Mutating a minibinder against a Negativicutes glutaredoxin domain

The target is a glutaredoxin domain-containing protein from Negativicutes. The site covers its Cys-Pro-Trp-Cys motif, the helix running on from it, and nearby loops.

Target sequence: MVKVYSITVCPWCEKVKRYLKYRGIPYEEHNIEHDPAALEECRRISGDTIVPVTTADGKEYALSYDREKLDKILGITA

Starting binder, 86 residues: SNYVYFFFYEDKDGNRYVEIIMDGEPFIFEISEDYNADNFEYEDILSLLQSKDYVSPEVIEDIKPEAAGVVEVSEEEYEELLKLIQ

All structures and binding outcomes here are predictions from modelled interfaces, not measurements. Each design adds one mutation to the working design, meaning the best so far, which at first is the starting binder.

Design 1. Binder Gly69 to Phe replaces a strand 4 glycine that only grazes target Pro11. The mutant is predicted to stick far worse than the working design. No reliable pose emerges, perhaps because a large ring cannot fit where there was no side chain. Gly69 stays.

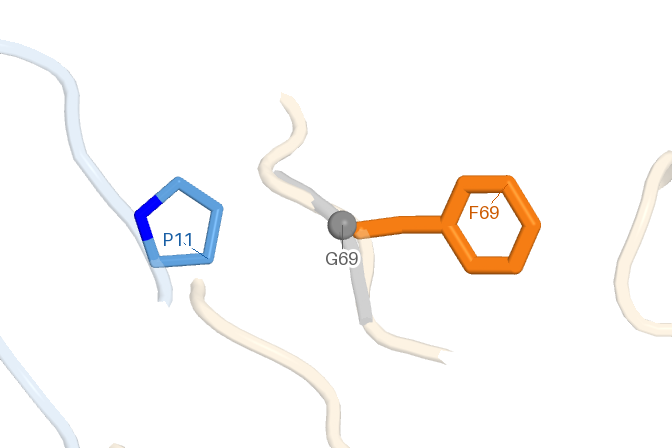
Gly69 to Phe near target Pro11, overlaid on the earlier pose, with the old residue gray, the new one orange and the target blue. The close-ups each come from a single predicted structure, whose polar contacts are dashed; the text goes by what most predictions agree on, which may be fewer bonds.

Design 2. Binder Tyr3 to Leu changes a strand 1 ring that rests on target Val9. The computed outcome is strongly negative for binding. The model cannot place the binder with confidence. Leucine is hydrophobic too, so the ring's reach or flat shape probably matters. Tyr3 stays.

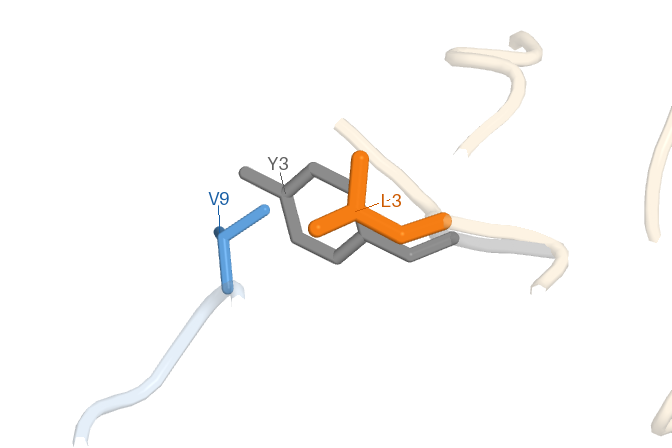
Tyr3 to Leu beside target Val9, overlaid on the earlier pose.

Design 3. Binder Lys12 to Glu reverses a charge in a loop with no lasting target contact. Per the model, it probably lowers affinity sharply. The docking becomes uncertain, which the contacts do not explain. Lys12 stays.

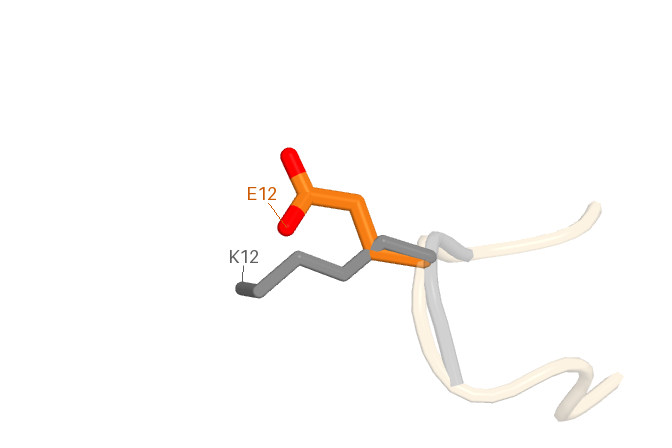
Lys12 to Glu overlaid on the earlier pose, with no target residue close enough to draw.

Design 4. Binder Phe7 to Val shrinks a strand 1 residue lying against target Pro11, Trp12 and Lys15. Predicted recognition is far poorer than in the working design. There is no trustworthy pose, and short, branched valine likely cannot span this patch. Phe7 stays.

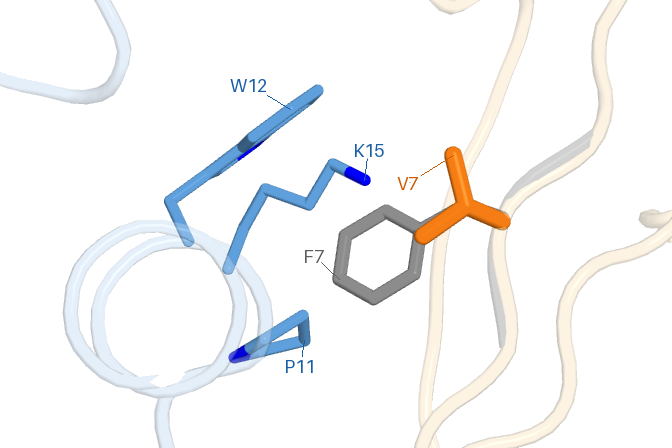
Phe7 to Val with target Pro11, Trp12 and Lys15, overlaid on the earlier pose.

Design 5. Binder Glu25 to Met alters a strand 3 residue that forms a salt bridge with target Lys21. The mutant is expected to stick much worse, and it finds no convincing pose. A greasy side chain may suit this charged spot poorly, though that need not mean the bridge itself is essential. Glu25 stays.

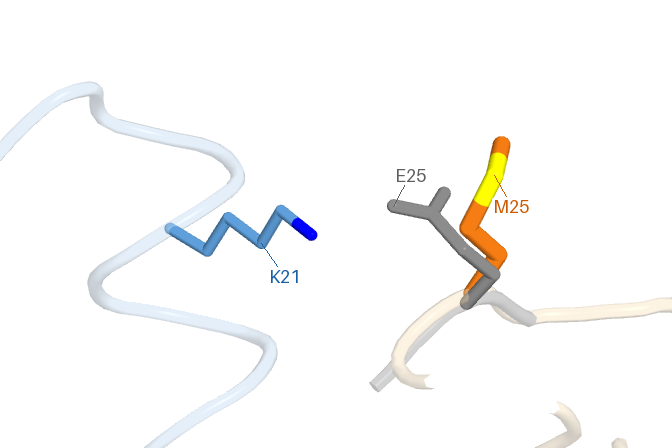
Glu25 to Met near target Lys21, overlaid on the earlier pose.

Design 6. Binder Ile60 to Val trims a helix 2 residue that just brushes target Lys15. The computed effect on binding is strongly negative, with no dependable pose. So light a contact hardly explains that, although the lost carbon might matter to the binder's own packing. Ile60 stays.

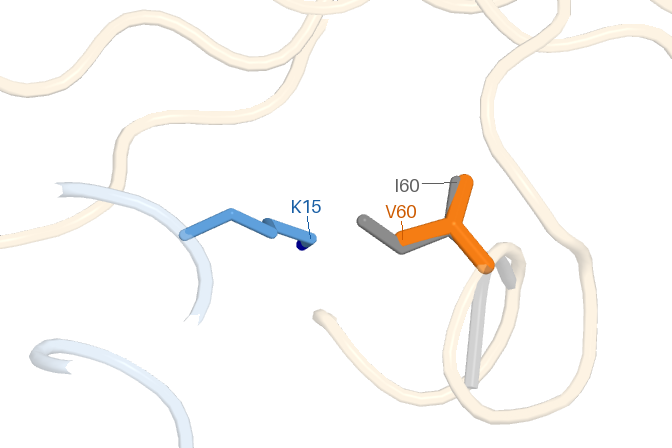
Ile60 to Val near target Lys15, overlaid on the earlier pose.

Design 7. Binder Glu25 to Arg puts a positive charge on the partner of target Lys21. Per the model, affinity probably changes little. Arg25 makes no persistent contact, so the bridge looks dispensable. Since methionine fared badly, the position may simply prefer a charged, water-friendly residue. The working design keeps Glu25.

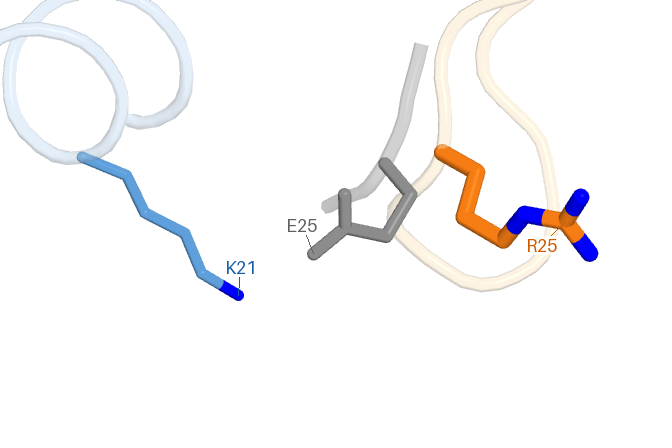
Glu25 to Arg near target Lys21.

Design 8. Binder Asp62 to Glu lengthens a loop residue that has no regular target contact. Predicted recognition about equals that of the working design. Glu62 just reaches target Arg67, apparently too lightly to help. Asp62 stays.

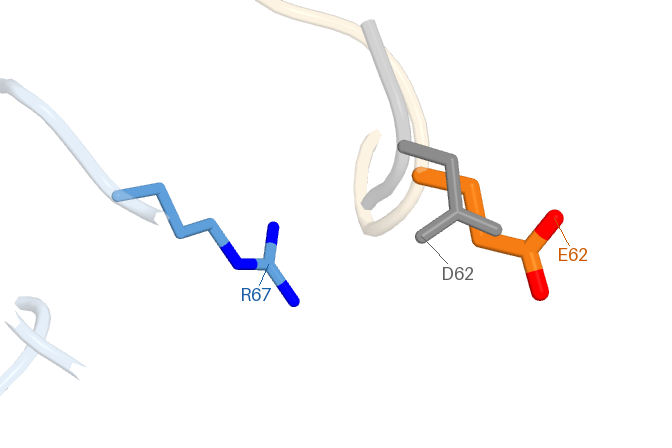
Asp62 to Glu near target Arg67.

Design 9. Binder Tyr5 to Phe removes the hydroxyl from a strand 1 residue that hydrogen bonds to the backbone of target Thr8 and lies on Cys10, Pro11 and Glu14. The mutant is predicted to stick better. Phe5 loses the hydrogen bond, keeps the other contacts and adds target Val9. A burial of the hydroxyl may have cost more than its bond repaid on this largely nonpolar patch. This becomes the working design.

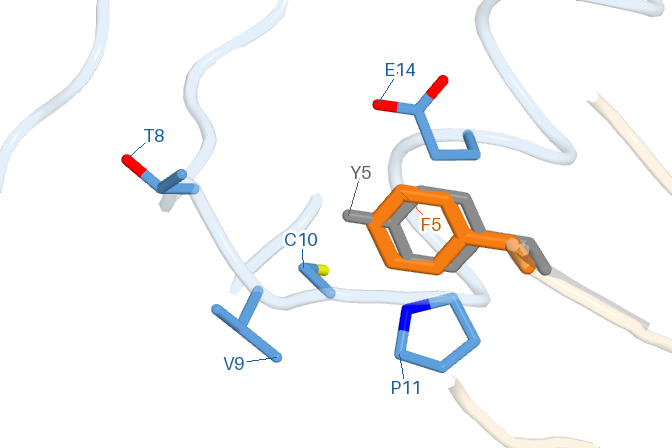
Tyr5 to Phe with target Thr8, Val9, Cys10, Pro11 and Glu14.

Design 10. Binder Pro26 to Asn swaps a strand 3 residue that leans on target Arg18. The computed outcome is positive for binding. Asn26 keeps that contact and adds a hydrogen bond to the arginine, while the backbone of binder Gly24 gains one to target Lys21. The polar amide, a freer backbone or both could be responsible. Asn26 is carried forward.

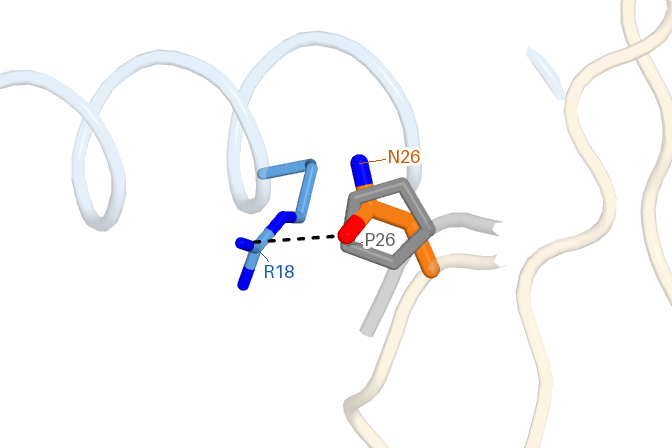
Pro26 to Asn beside target Arg18.

Design 11. Binder Pro65 to Ile changes a loop residue touching target Trp12 and Tyr65. Per the model, it probably boosts affinity. Ile65 holds both rings and also reaches target Lys15, suggesting that it fills the space more fully. Elsewhere, binder Ile21 meets target Glu14, binder Glu25 pairs with target Arg18, and binder Pro57 meets target Tyr22, so a wider settling may contribute. Ile65 joins the working design.

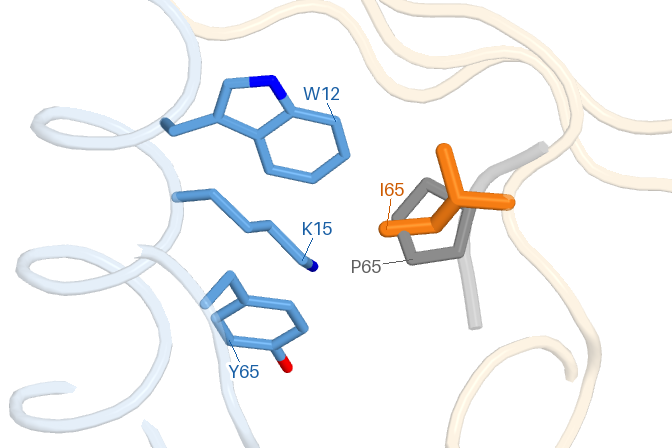
Pro65 to Ile with target Trp12, Lys15 and Tyr65.

Design 12. Binder Val70 to Ala shortens a strand 4 residue that sits against target Val9. Predicted recognition is far poorer than in the working design. Ala70 has no stable contact, and the links from binder Ile21 to target Glu14 and binder Glu25 to target Arg18 also vanish. Valine's bulk probably helps seat the whole sheet. Val70 stays.

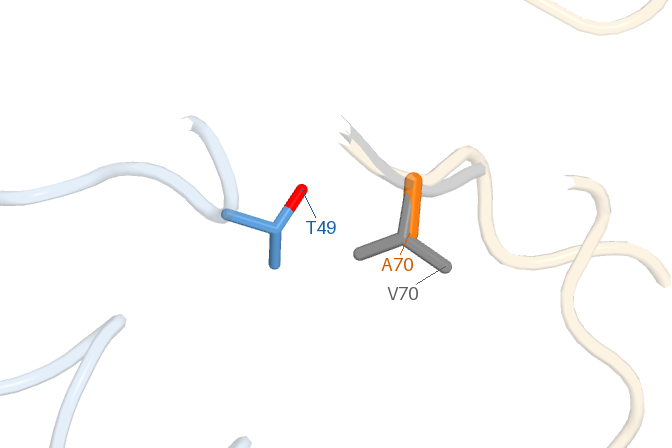
Val70 to Ala near target Thr49, with the old binder overlaid on the new pose.

Design 13. Binder Glu61 to Ile replaces a helix 2 residue whose side chain touches and hydrogen bonds to target Tyr22, and whose backbone bonds to target Arg67. The mutant is expected to stick better. Ile61 keeps the backbone bond and nestles against both Tyr19 and Tyr22 of the target. Covering two rings seems to outweigh losing the Tyr22 hydrogen bond and binder Glu25's salt bridges to target Arg18 and Lys21. Ile61 is carried forward.

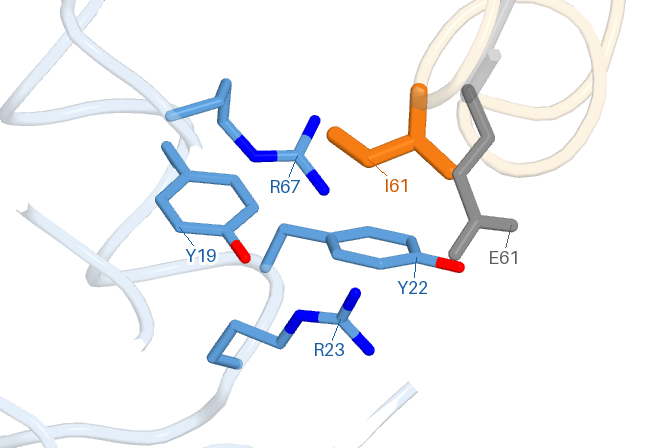
Glu61 to Ile with target Tyr19, Tyr22, Arg23 and Arg67.

Design 14. Binder Glu58 to Ala cuts back a helix 2 residue resting on target Tyr22. The computed outcome is roughly flat for binding. Ala58 only skims the ring, and binder Glu25 regains its bridge to target Arg18. Either the lost contact is minor or the changes offset each other. Glu58 stays.

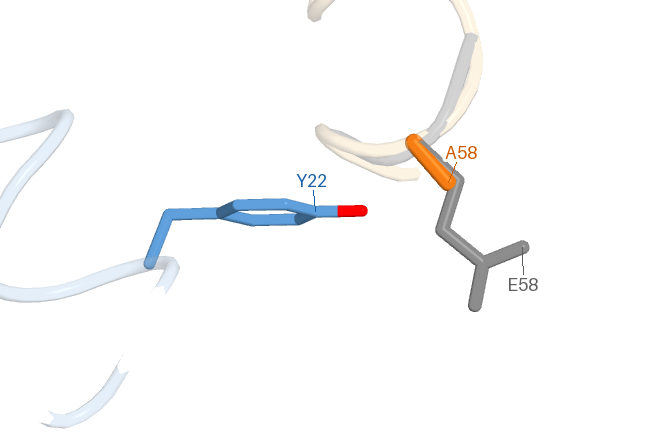
Glu58 to Ala beside target Tyr22.

Design 15. Binder Phe7 to Met puts a flexible chain in place of the ring on target Pro11, Trp12 and Lys15. Per the model, affinity is probably about unchanged. Met7 loses Trp12 but keeps the other two. Taken with the valine result, this suggests that nonpolar length matters more here than aromaticity. The working design keeps Phe7.

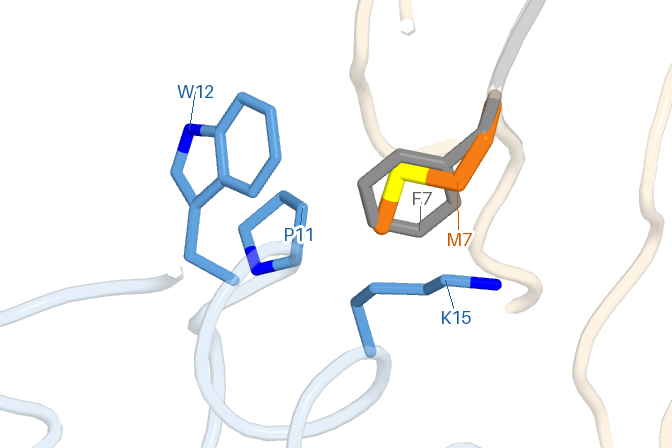
Phe7 to Met with target Pro11, Trp12 and Lys15.

Design 16. Binder Phe5 to Met makes the same swap at the ring covering target Val9, Cys10, Pro11 and Glu14. Predicted recognition is far poorer than in the working design. Met5 loses Val9, while binder Pro57 leaves target Tyr22 and binder Val70 picks up target Pro11. The binder seems to shift without a flat, rigid ring here. Phe5 stays.

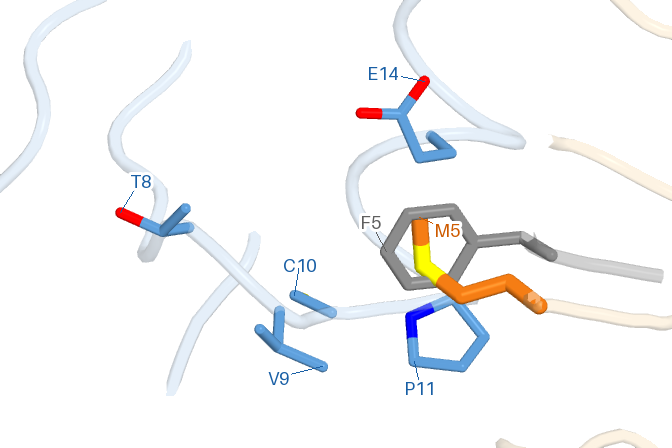
Phe5 to Met with target Thr8, Val9, Cys10, Pro11 and Glu14.

Design 17. Binder Glu19 to Asp shortens the strand 2 residue that forms a salt bridge with target Lys15. The mutant is predicted to stick much worse, and no clear pose is found. The charge is the same, so aspartate probably falls short of the lysine. Glu19 stays.

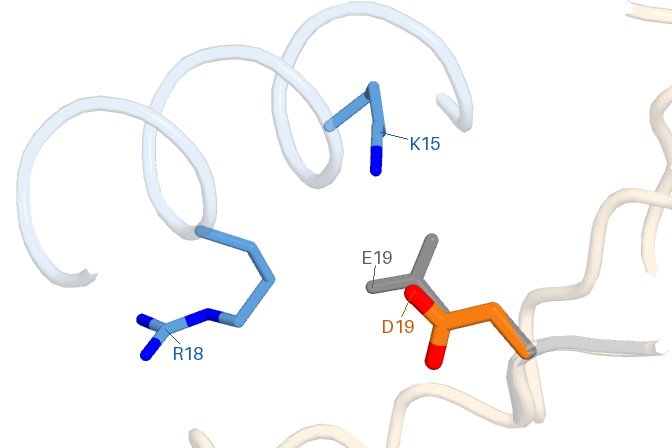
Glu19 to Asp with target Lys15 and Arg18, overlaid on the earlier pose.

The best overall is design 13, combining Tyr5 to Phe, Pro26 to Asn, Pro65 to Ile and Glu61 to Ile. It is predicted to bind far better than the starting binder, with a confidently modelled interface.

Its sequence: SNYVFFFFYEDKDGNRYVEIIMDGENFIFEISEDYNADNFEYEDILSLLQSKDYVSPEVIIDIKIEAAGVVEVSEEEYEELLKLIQ

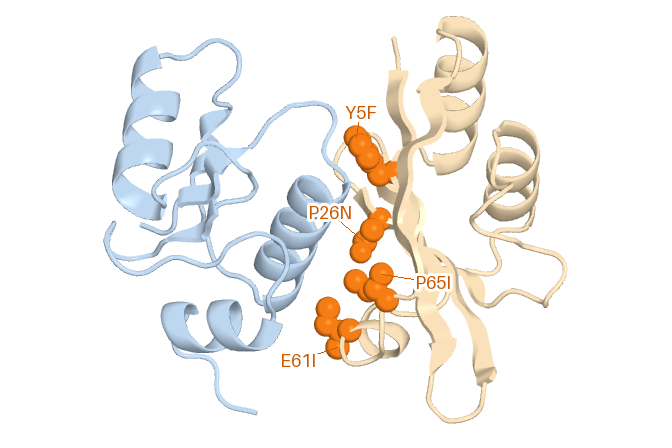
The final complex, with the target pale blue, the binder pale orange and side chains that differ from the start as orange spheres.

The predictions favor broad nonpolar cover of the target from Val9 to Trp12. On the binder, that means rings at positions 3 and 5 (preferably Phe at 5), a long hydrophobic residue at 7, and Val at 70. Isoleucine suits both 65, against target Trp12, Lys15 and Tyr65, and 61, against target Tyr19 and Tyr22.

Among polar contacts, they favor a full-length Glu19 for target Lys15, which binder Tyr9 also hydrogen bonds, and Asn26 beside target Arg18. The salt bridges of binder Glu25 appear optional, and positions 58 and 62 tolerate the swaps tried.

On the same computed evidence, avoid short side chains at binder positions 7, 19 and 70, a bulky ring at 69, and methionine at 5 or 25. Keep binder Lys12 and Ile60 too, since both are sensitive despite little or no target contact.